# Fitting an antibody to a Pcc1-like subunit

How can one binder satisfy hydrocarbon side chains, charged groups and exposed backbone at once? That is the problem posed by this site on the KEOPS complex Pcc1-like subunit from Thermoprotei, where a helix and a neighbouring strand present valines, leucines and tyrosines among arginines. Covering nonpolar surface is generally favourable, but polar groups that lose their water need new partners.

The binder is an antibody Fv. All structures and binding outcomes described here come from computation, and none was measured.

Target sequence: MGSTEAGSHLEITLELGDEAMARATYRALVAEAVPRLRGVRAYVDLQGRALKLRVEAPDLRALRAASNSLIKLTYLALKVLESLVRGVGGSS

Starting design: VH: DVKLVESGGGLVKPGGSLKLSCAASGFTFEYYAMSWVRQTPEKRLEWVAIIRQFTGETYYSDSVKGRFTISRDNAKNTLYLQMSSLKSEDTAMYYCTRNPPAIGLVGYFQYWGQGTSVTVSS VL: DIQMTQSPASLSASVGETVTITCRASGNINYYLAWYQQKQGKSPQLLVYNTFFLADGVPSRFSGSGSGTQYSLKINSLQPEDFGSYYCQHDNSLPWTFGGGTKLEIK

Computed backbone of the complex, before any changes:
Amino acid sequence: MGSTEAGSHLEITLELGDEAMARATYRALVAEAVPRLRGVRAYVDLQGRALKLRVEAPDLRALRAASNSLIKLTYLALKVLESLVRGVGGSS
Amino acid sequence: DVKLVESGGGLVKPGGSLKLSCAASGFTFEYYAMSWVRQTPEKRLEWVAIIRQFTGETYYSDSVKGRFTISRDNAKNTLYLQMSSLKSEDTAMYYCTRNPPAIGLVGYFQYWGQGTSVTVSS
Amino acid sequence: DIQMTQSPASLSASVGETVTITCRASGNINYYLAWYQQKQGKSPQLLVYNTFFLADGVPSRFSGSGSGTQYSLKINSLQPEDFGSYYCQHDNSLPWTFGGGTKLEIK
């Protein structure tokens, strides 16, 4: 169910625990190779502790699939980075 | 406000060299891929080169590959284009551009500087 | 390489008219199509990206459409500031290429 005149988009803002974690997550996402879905584009913008994720797609099905993929990538990046911080800290 | 200011253009003979600079302000420079795009005297637009944020990966159009080198100095918020072995067909207005904060390699150009003119002539 | 063919090369129109500029790609570009406006003596500015989406500050009288190899920019109710040149460009695959441009002039 796609719009032929405007396309569709979704934006998600994640407020993270600190700026260092936000920056590290941003950097990890920018470097990722995302599987190409036709007409899909994904963006990540950083403002302090906030990650602003945006997905653009030609229709709602593509938007859903791409958004789910981006959220999964973000979660995995956060889990990896969280694990590294805990491993370095040792005591938390 | 995003601001991009190019410099270093001029008149040069075929086979010569020039280095273009682009001073960036109004955004966190290191977070964005940056590109050079040129416009010929016939008003045709041609993408020249891109350098990615963080990784520093570079890509070139076939017409300049091996002759031009794109580089960046994040500490100085400056993008460069080193041009060598210049040809008459390199005559153009050279624009510094910023690419969007996209995941992956994306080749549309959000912001453009005013351009710096390069003329390659005998 | 994907080649972009723009039409018309030149177009005359009056303020208040609606115009459409088209762009044809030599292969599928999967909605990865941008439009730029260049006013006389100025650098290009992004108008539309990914076929449909207006860049920040672009008035809603501009709209993009298309799919596959055929794309269009529509300008409703032309204003005096809309006259100039328009370029399409794809970033589906390297190399990224531009159309030859459309000059929009006052009738």

Residues are numbered sequentially along each chain, without an antibody numbering scheme. Each mutant is made from, and compared with, the best design so far, called the parent.

## Heavy-chain Y108F

Consider heavy-chain Y108F. Does it raise, lower or preserve predicted binding?

Result: It roughly preserves it.

In CDR-H3, Y108 lies against target R41 and Y43 and hydrogen-bonds to the latter. Phenylalanine keeps the packing but lacks the hydroxyl for that bond, which therefore seems to contribute little. The parent keeps tyrosine.

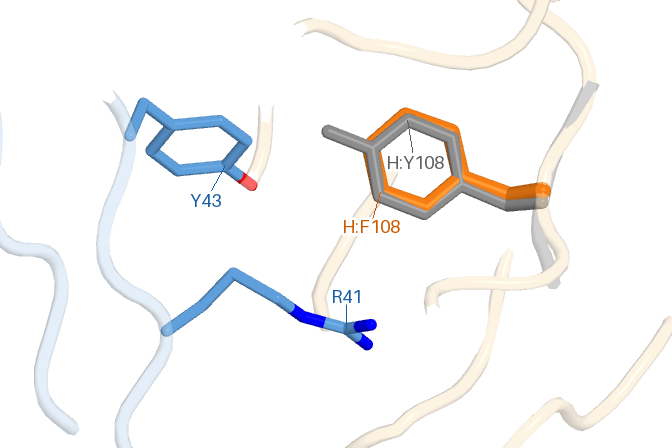
Heavy-chain Y108F beside target R41 and Y43, with the old side chain gray, the new one orange and target residues blue. These views use one predicted model apiece and draw its polar contacts as dashes; the text follows the consensus of the predictions, so the two can differ.

## Light-chain N92Y

Would you estimate that light-chain N92Y improves, impairs or maintains binding?

Result: It is predicted to maintain it.

This CDR-L3 position hydrogen-bonds to target R36 through its backbone, as either residue can. Tyrosine adds packing against R36, and the backbone of heavy-chain L105 also bonds to that arginine, but light-chain Y32 loses its bond to the target L37 backbone. These changes may cancel, and asparagine stays.

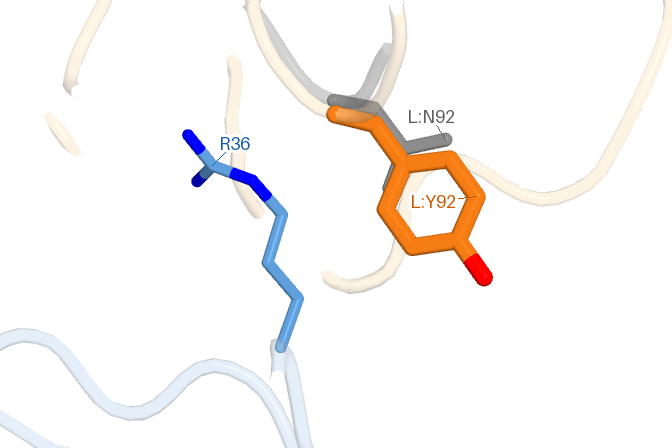
Light-chain N92Y beside target R36.

## Light-chain D91L

Does light-chain D91L do anything to binding at all?

Result: Yes, it weakens predicted binding.

D91, in CDR-L3, forms a salt bridge with target R41. Leucine offers only a backbone hydrogen bond, and light-chain N50 and heavy-chain Y108 also lose contact with R41. Depriving the arginine of its countercharge is the likely cost, and the mutation is dropped.

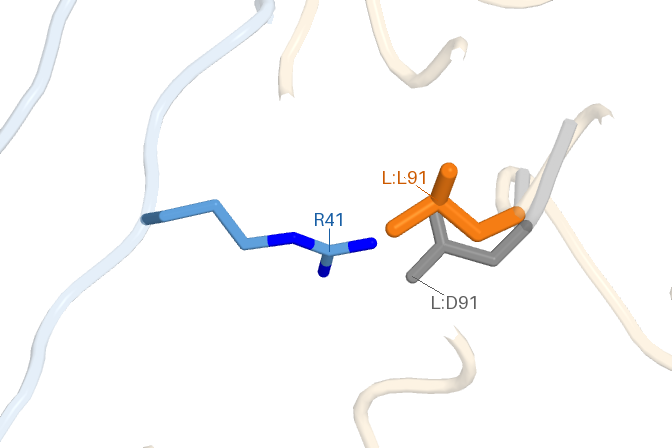
Light-chain D91L with target R41.

## Heavy-chain G104T

Is complex formation favoured or disfavoured by heavy-chain G104T?

Result: Favoured, according to the prediction.

This CDR-H3 glycine only grazes target V30 and E32. Threonine rests its branched side chain against target L37 and R41 and hydrogen-bonds to the A42 backbone, plausibly suiting a spot that is partly nonpolar and partly polar.

The pose also shifts. Heavy-chain Q53 gains a hydrogen bond to target Y26, and heavy-chain T55 reaches target A31. Heavy-chain I103 trades target V34 and V44 for Y26, while heavy-chain Y108 leaves target R41. The benefit may thus be spread across the interface. This mutant becomes the parent.

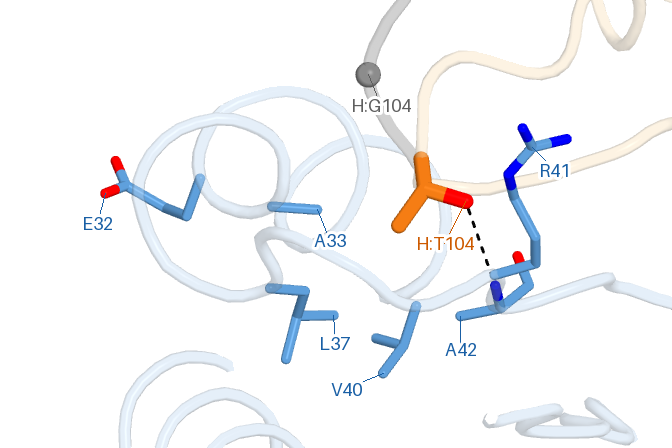
Heavy-chain G104T among target E32, A33, L37, V40, R41 and A42.

## Light-chain F53H

How does light-chain F53H affect the thermodynamic favourability of binding?

Result: Computed favourability goes up.

In the shifted pose, this CDR-L2 phenylalanine merely brushes target S3 and R54, and the more polar histidine scarcely reaches target E5. Light-chain F52 gains contact with E5, while heavy-chain P100 leaves target Y43 and light-chain N50 loses its bond to target E56. These contacts do not clearly explain the gain. H53 is carried forward alongside heavy-chain T104.

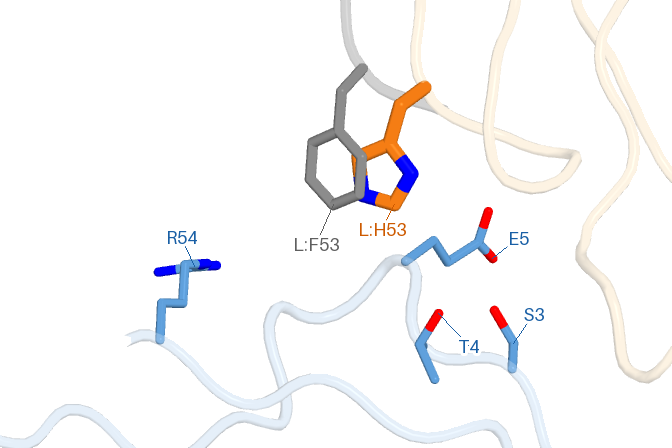
Light-chain F53H near target S3, T4, E5 and R54.

## Heavy-chain P101R and light-chain Y31N

Do heavy-chain P101R and light-chain Y31N together disrupt association with the target?

Result: No, modelled association is essentially unaffected.

In CDR-H3, arginine retains proline's backbone bond to target V44. It adds a side-chain bond to that backbone, packing against target Y26 and a salt bridge with target D45. Position 31 in CDR-L1 has no stable contact before or after. Losing proline's rigidity might offset the new interactions, though the pairing obscures this. Neither mutation is kept.

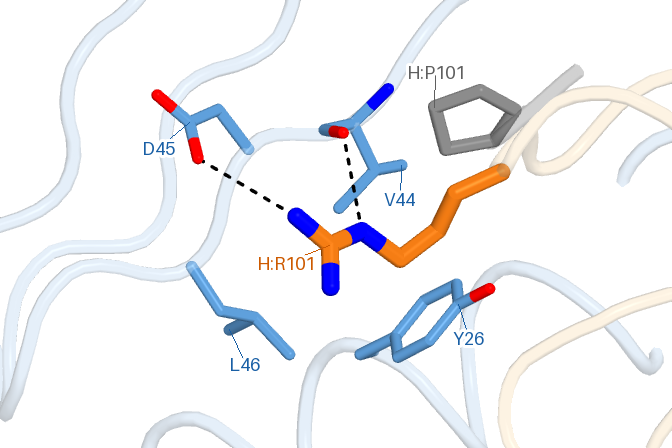
Heavy-chain P101R with target Y26, V44, D45 and L46.

## Light-chain D91Y

Consider light-chain D91Y. Does it raise, lower or preserve binding?

Result: It lowers predicted binding sharply.

Tyrosine keeps the backbone hydrogen bond to target R41 but forfeits the salt bridge. New contacts elsewhere, including a bond from the light-chain N92 backbone to R41, do not compensate. Since leucine also fares poorly here, the negative charge is probably what matters. Aspartate stays.

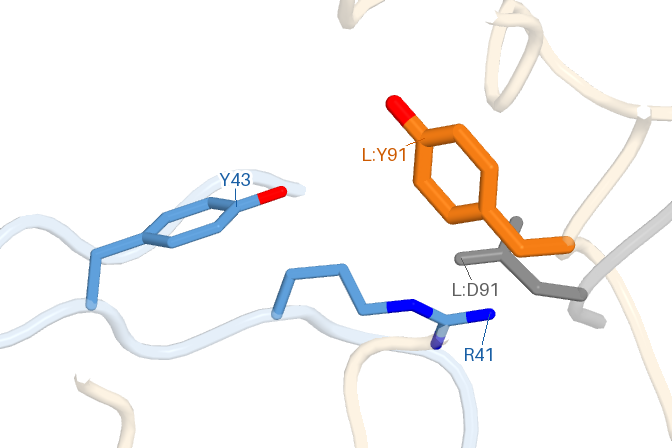
Light-chain D91Y beside target R41 and Y43.

## Light-chain Y31G

Would you expect light-chain Y31G to improve, impair or maintain binding?

Result: It is expected to maintain it.

Neither the parent's tyrosine nor glycine holds a lasting contact with the target, so removing the ring apparently sacrifices little. The parent is unchanged.

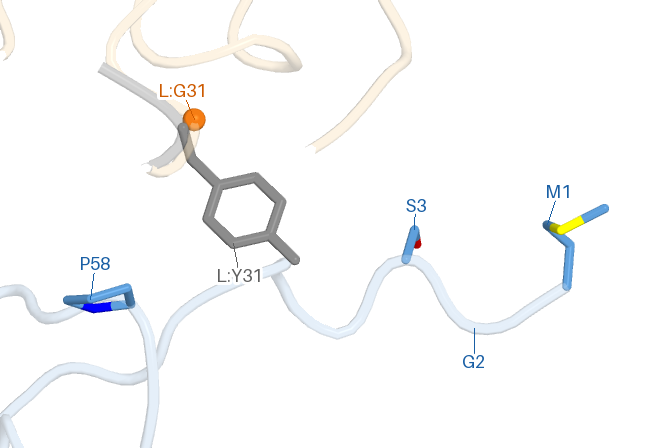
Light-chain Y31G with target M1, G2, S3 and P58.

## Heavy-chain Q53L

Does heavy-chain Q53L make any difference to binding?

Result: Yes, it greatly weakens computed binding.

In CDR-H2, Q53 touches target V30 and hydrogen-bonds to target Y26. Leucine lies against both, and heavy-chain R52 gains contact with target V34, but the hydrogen bond disappears. Y26 seems to need a polar partner here, which extra hydrocarbon cannot supply. Glutamine is retained.

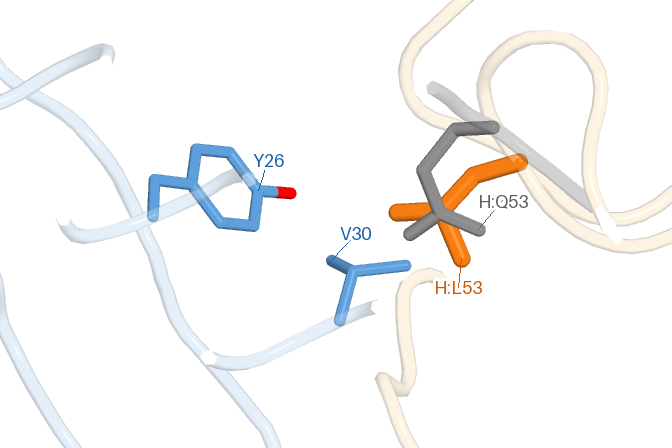
Heavy-chain Q53L beside target Y26 and V30.

## Light-chain Y31F

Is complex formation favoured or disfavoured by light-chain Y31F?

Result: Neither; predicted formation is about the same.

Phenylalanine, like tyrosine, finds no persistent partner on the target. Together with the glycine mutant, this suggests that neither hydroxyl nor ring matters much in this parent. The mutation is not kept.

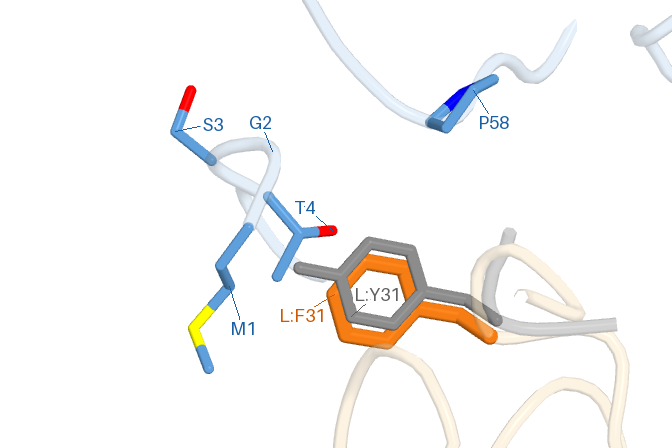
Light-chain Y31F with target M1, G2, S3, T4 and P58.

## Heavy-chain E30V

How is the thermodynamic favourability of binding affected by heavy-chain E30V?

Result: It is practically unaffected in the prediction.

E30, in CDR-H1, forms a salt bridge with target R23, which valine hardly touches. An ion pair that remains exposed to water often earns little, and that may be the case here. The parent keeps glutamate.

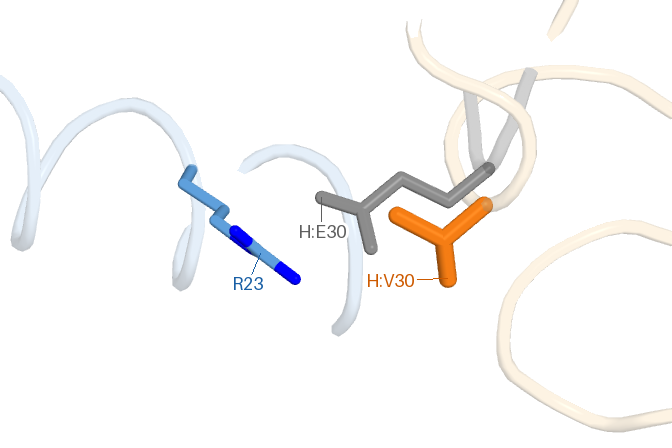
Heavy-chain E30V beside target R23.

## Heavy-chain Y108F in the current parent

With heavy-chain T104 and light-chain H53 in place, does heavy-chain Y108F disrupt association?

Result: No, predicted association hardly changes.

Y108 now rests against target Y43 without a hydrogen bond, and phenylalanine does likewise. Light-chain N50 regains its bond to target E56, while light-chain F52 leaves target E5. The hydroxyl again looks dispensable, and the parent stands.

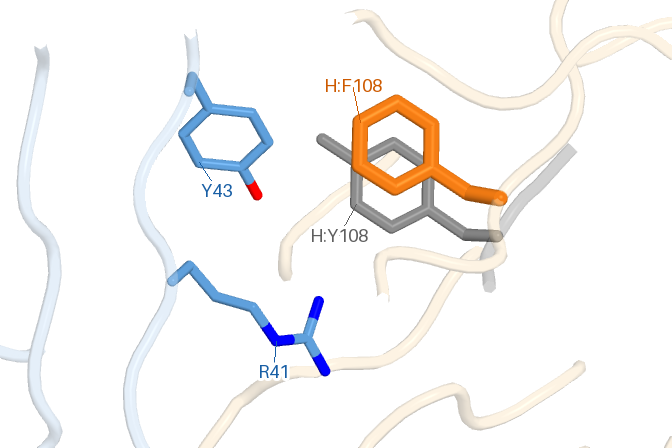
Heavy-chain Y108F with target R41 and Y43.

## Heavy-chain I103V

Consider heavy-chain I103V. Is binding raised, lowered or preserved?

Result: Modelled binding is preserved.

From CDR-H3, I103 reaches into a hydrophobic patch formed by target Y26, L29, V30, A33, L37, A42 and L53. Valine, one carbon smaller, loses L37 and L53 but keeps the rest, along with the backbone-to-backbone bond to A42. That appears sufficient, but without a gain isoleucine stays.

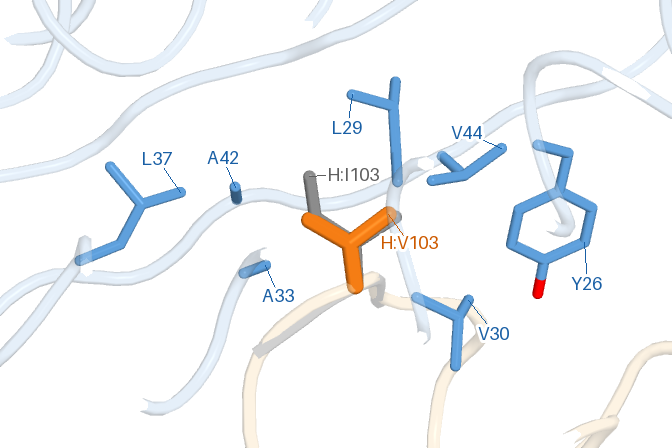
Heavy-chain I103V among target Y26, L29, V30, A33, L37, A42 and V44.

## Heavy-chain Q53K and F54R

Would you estimate that heavy-chain Q53K with F54R improves, impairs or maintains binding?

Result: The pair is predicted to impair it severely.

In the parent, Q53 bonds to target Y26, and F54 covers target Y26, R27 and V30. The mutant cannot be placed reliably, so its contacts are unknown. Positive charges near target R23 and R27 could be repelled, but neither mutation can be blamed alone. Both are discarded.

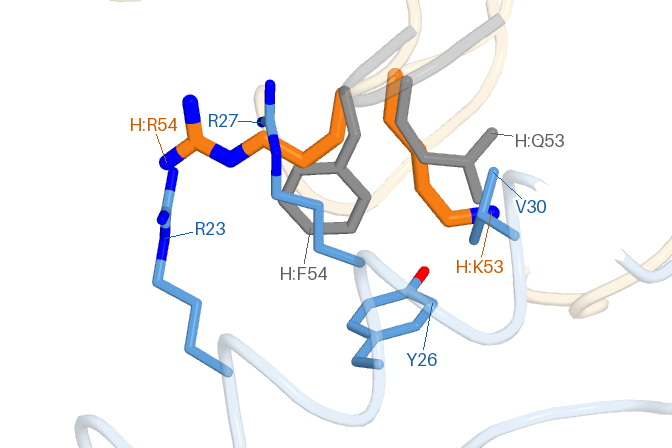
Heavy-chain Q53K and F54R, laid onto the parent's pose, with target R23, Y26, R27 and V30.

## Heavy-chain I103L

Does heavy-chain I103L do anything to binding?

Result: Not really; it is computed to be neutral.

Leucine gives up target A33, L37 and L53 and picks up V44, while still touching Y26, L29 and V30 and keeping the backbone bond to A42. As with valine, the patch seems to accept a differently shaped aliphatic group. The parent retains isoleucine.

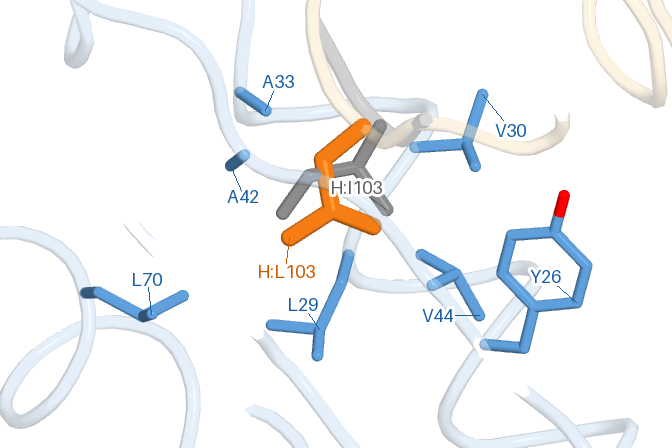
Heavy-chain I103L among target Y26, L29, V30, A33, A42, V44 and L70.

## Heavy-chain F54L

Does heavy-chain F54L favour or disfavour complex formation?

Result: It is predicted to disfavour it.

Leucine meets target Y26, R27 and V30 just as phenylalanine does, so the partners alone do not explain the drop. A broad, flat ring may cover this helix face better than a branched chain. Nearby, heavy-chain I103 trades target L37 for V44. Phenylalanine stays.

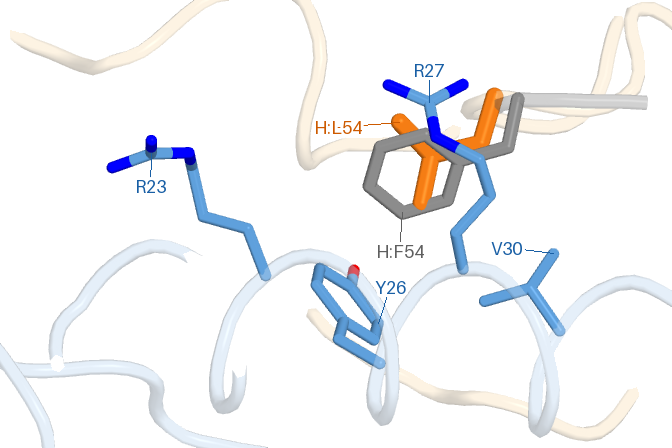
Heavy-chain F54L beside target R23, Y26, R27 and V30.

## Heavy-chain A33S and light-chain N50P

What happens to the thermodynamic favourability of binding with heavy-chain A33S and light-chain N50P?

Result: Predicted favourability goes up.

Heavy-chain position 33, in CDR-H1, has no consistent target contact as either residue. In CDR-L2, proline gives up asparagine's hydrogen bond to target Y43 and only skims target S3. Light-chain Y49, a framework residue, gains a bond to target R41, and heavy-chain P100 returns to target Y43. Meanwhile heavy-chain R52 loses its bond to the target V30 backbone, and light-chain F52 leaves target E5.

Proline may shape the loop so that Y49 meets the arginine, but neither mutation is tested alone. Both are carried forward.

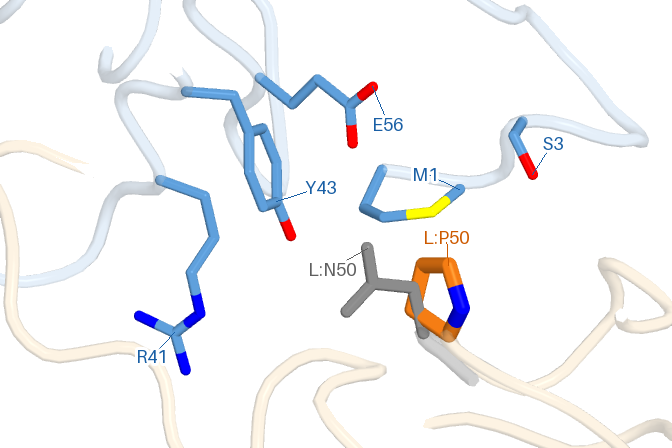
Light-chain N50P with target M1, S3, R41, Y43 and E56.

## Heavy-chain F54D

Does heavy-chain F54D disrupt association with the target?

Result: Yes, modelled association is weakened.

Aspartate forms a salt bridge with target R27 but loses the backbone bond to it, along with the ring's packing against target R23, Y26 and V30. Heavy-chain I103 also loses target Y26, L29 and L37, though it gains V44. An ion pair apparently cannot repay the lost nonpolar contact, and the parent is kept.

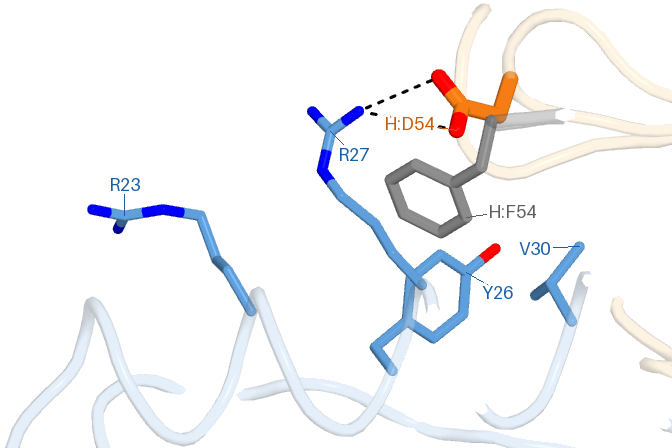
Heavy-chain F54D beside target R23, Y26, R27 and V30.

## What this target wants from a binder

The best design carries heavy-chain A33S and G104T with light-chain N50P and F53H. It is predicted to bind far better than the starting design, and its interface is modelled with confidence.

Final design: VH: DVKLVESGGGLVKPGGSLKLSCAASGFTFEYYSMSWVRQTPEKRLEWVAIIRQFTGETYYSDSVKGRFTISRDNAKNTLYLQMSSLKSEDTAMYYCTRNPPAITLVGYFQYWGQGTSVTVSS VL: DIQMTQSPASLSASVGETVTITCRASGNINYYLAWYQQKQGKSPQLLVYPTFHLADGVPSRFSGSGSGTQYSLKINSLQPEDFGSYYCQHDNSLPWTFGGGTKLEIK

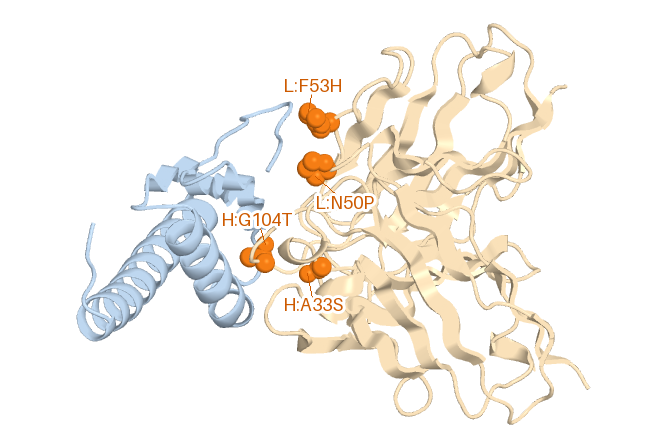
The whole final complex, with the target pale blue, the binder pale orange and side chains that differ from the start as orange spheres.

On the target helix, the predictions favour an aromatic ring at heavy-chain 54, covering target Y26, R27 and V30, beside a glutamine at heavy-chain 53 that hydrogen-bonds to Y26. Along the strand, they favour a CDR-H3 whose backbone pairs with target A42 and V44. Heavy-chain 103 supplies an aliphatic side chain, with isoleucine, valine and leucine about equal, and threonine is preferred to glycine at heavy-chain 104. Target R41 is best served by the negative charge of light-chain D91.

The predictions also favour light-chain H53, and light-chain P50 together with heavy-chain S33, for less certain reasons. They leave room for variation at light-chain 31 and 92, at heavy-chain 30 and in the hydroxyl of heavy-chain Y108.

The changes to avoid, by these predictions, are removing the charge at light-chain 91, making heavy-chain 53 hydrophobic, giving up the ring at heavy-chain 54, and making those two CDR-H2 positions positive together.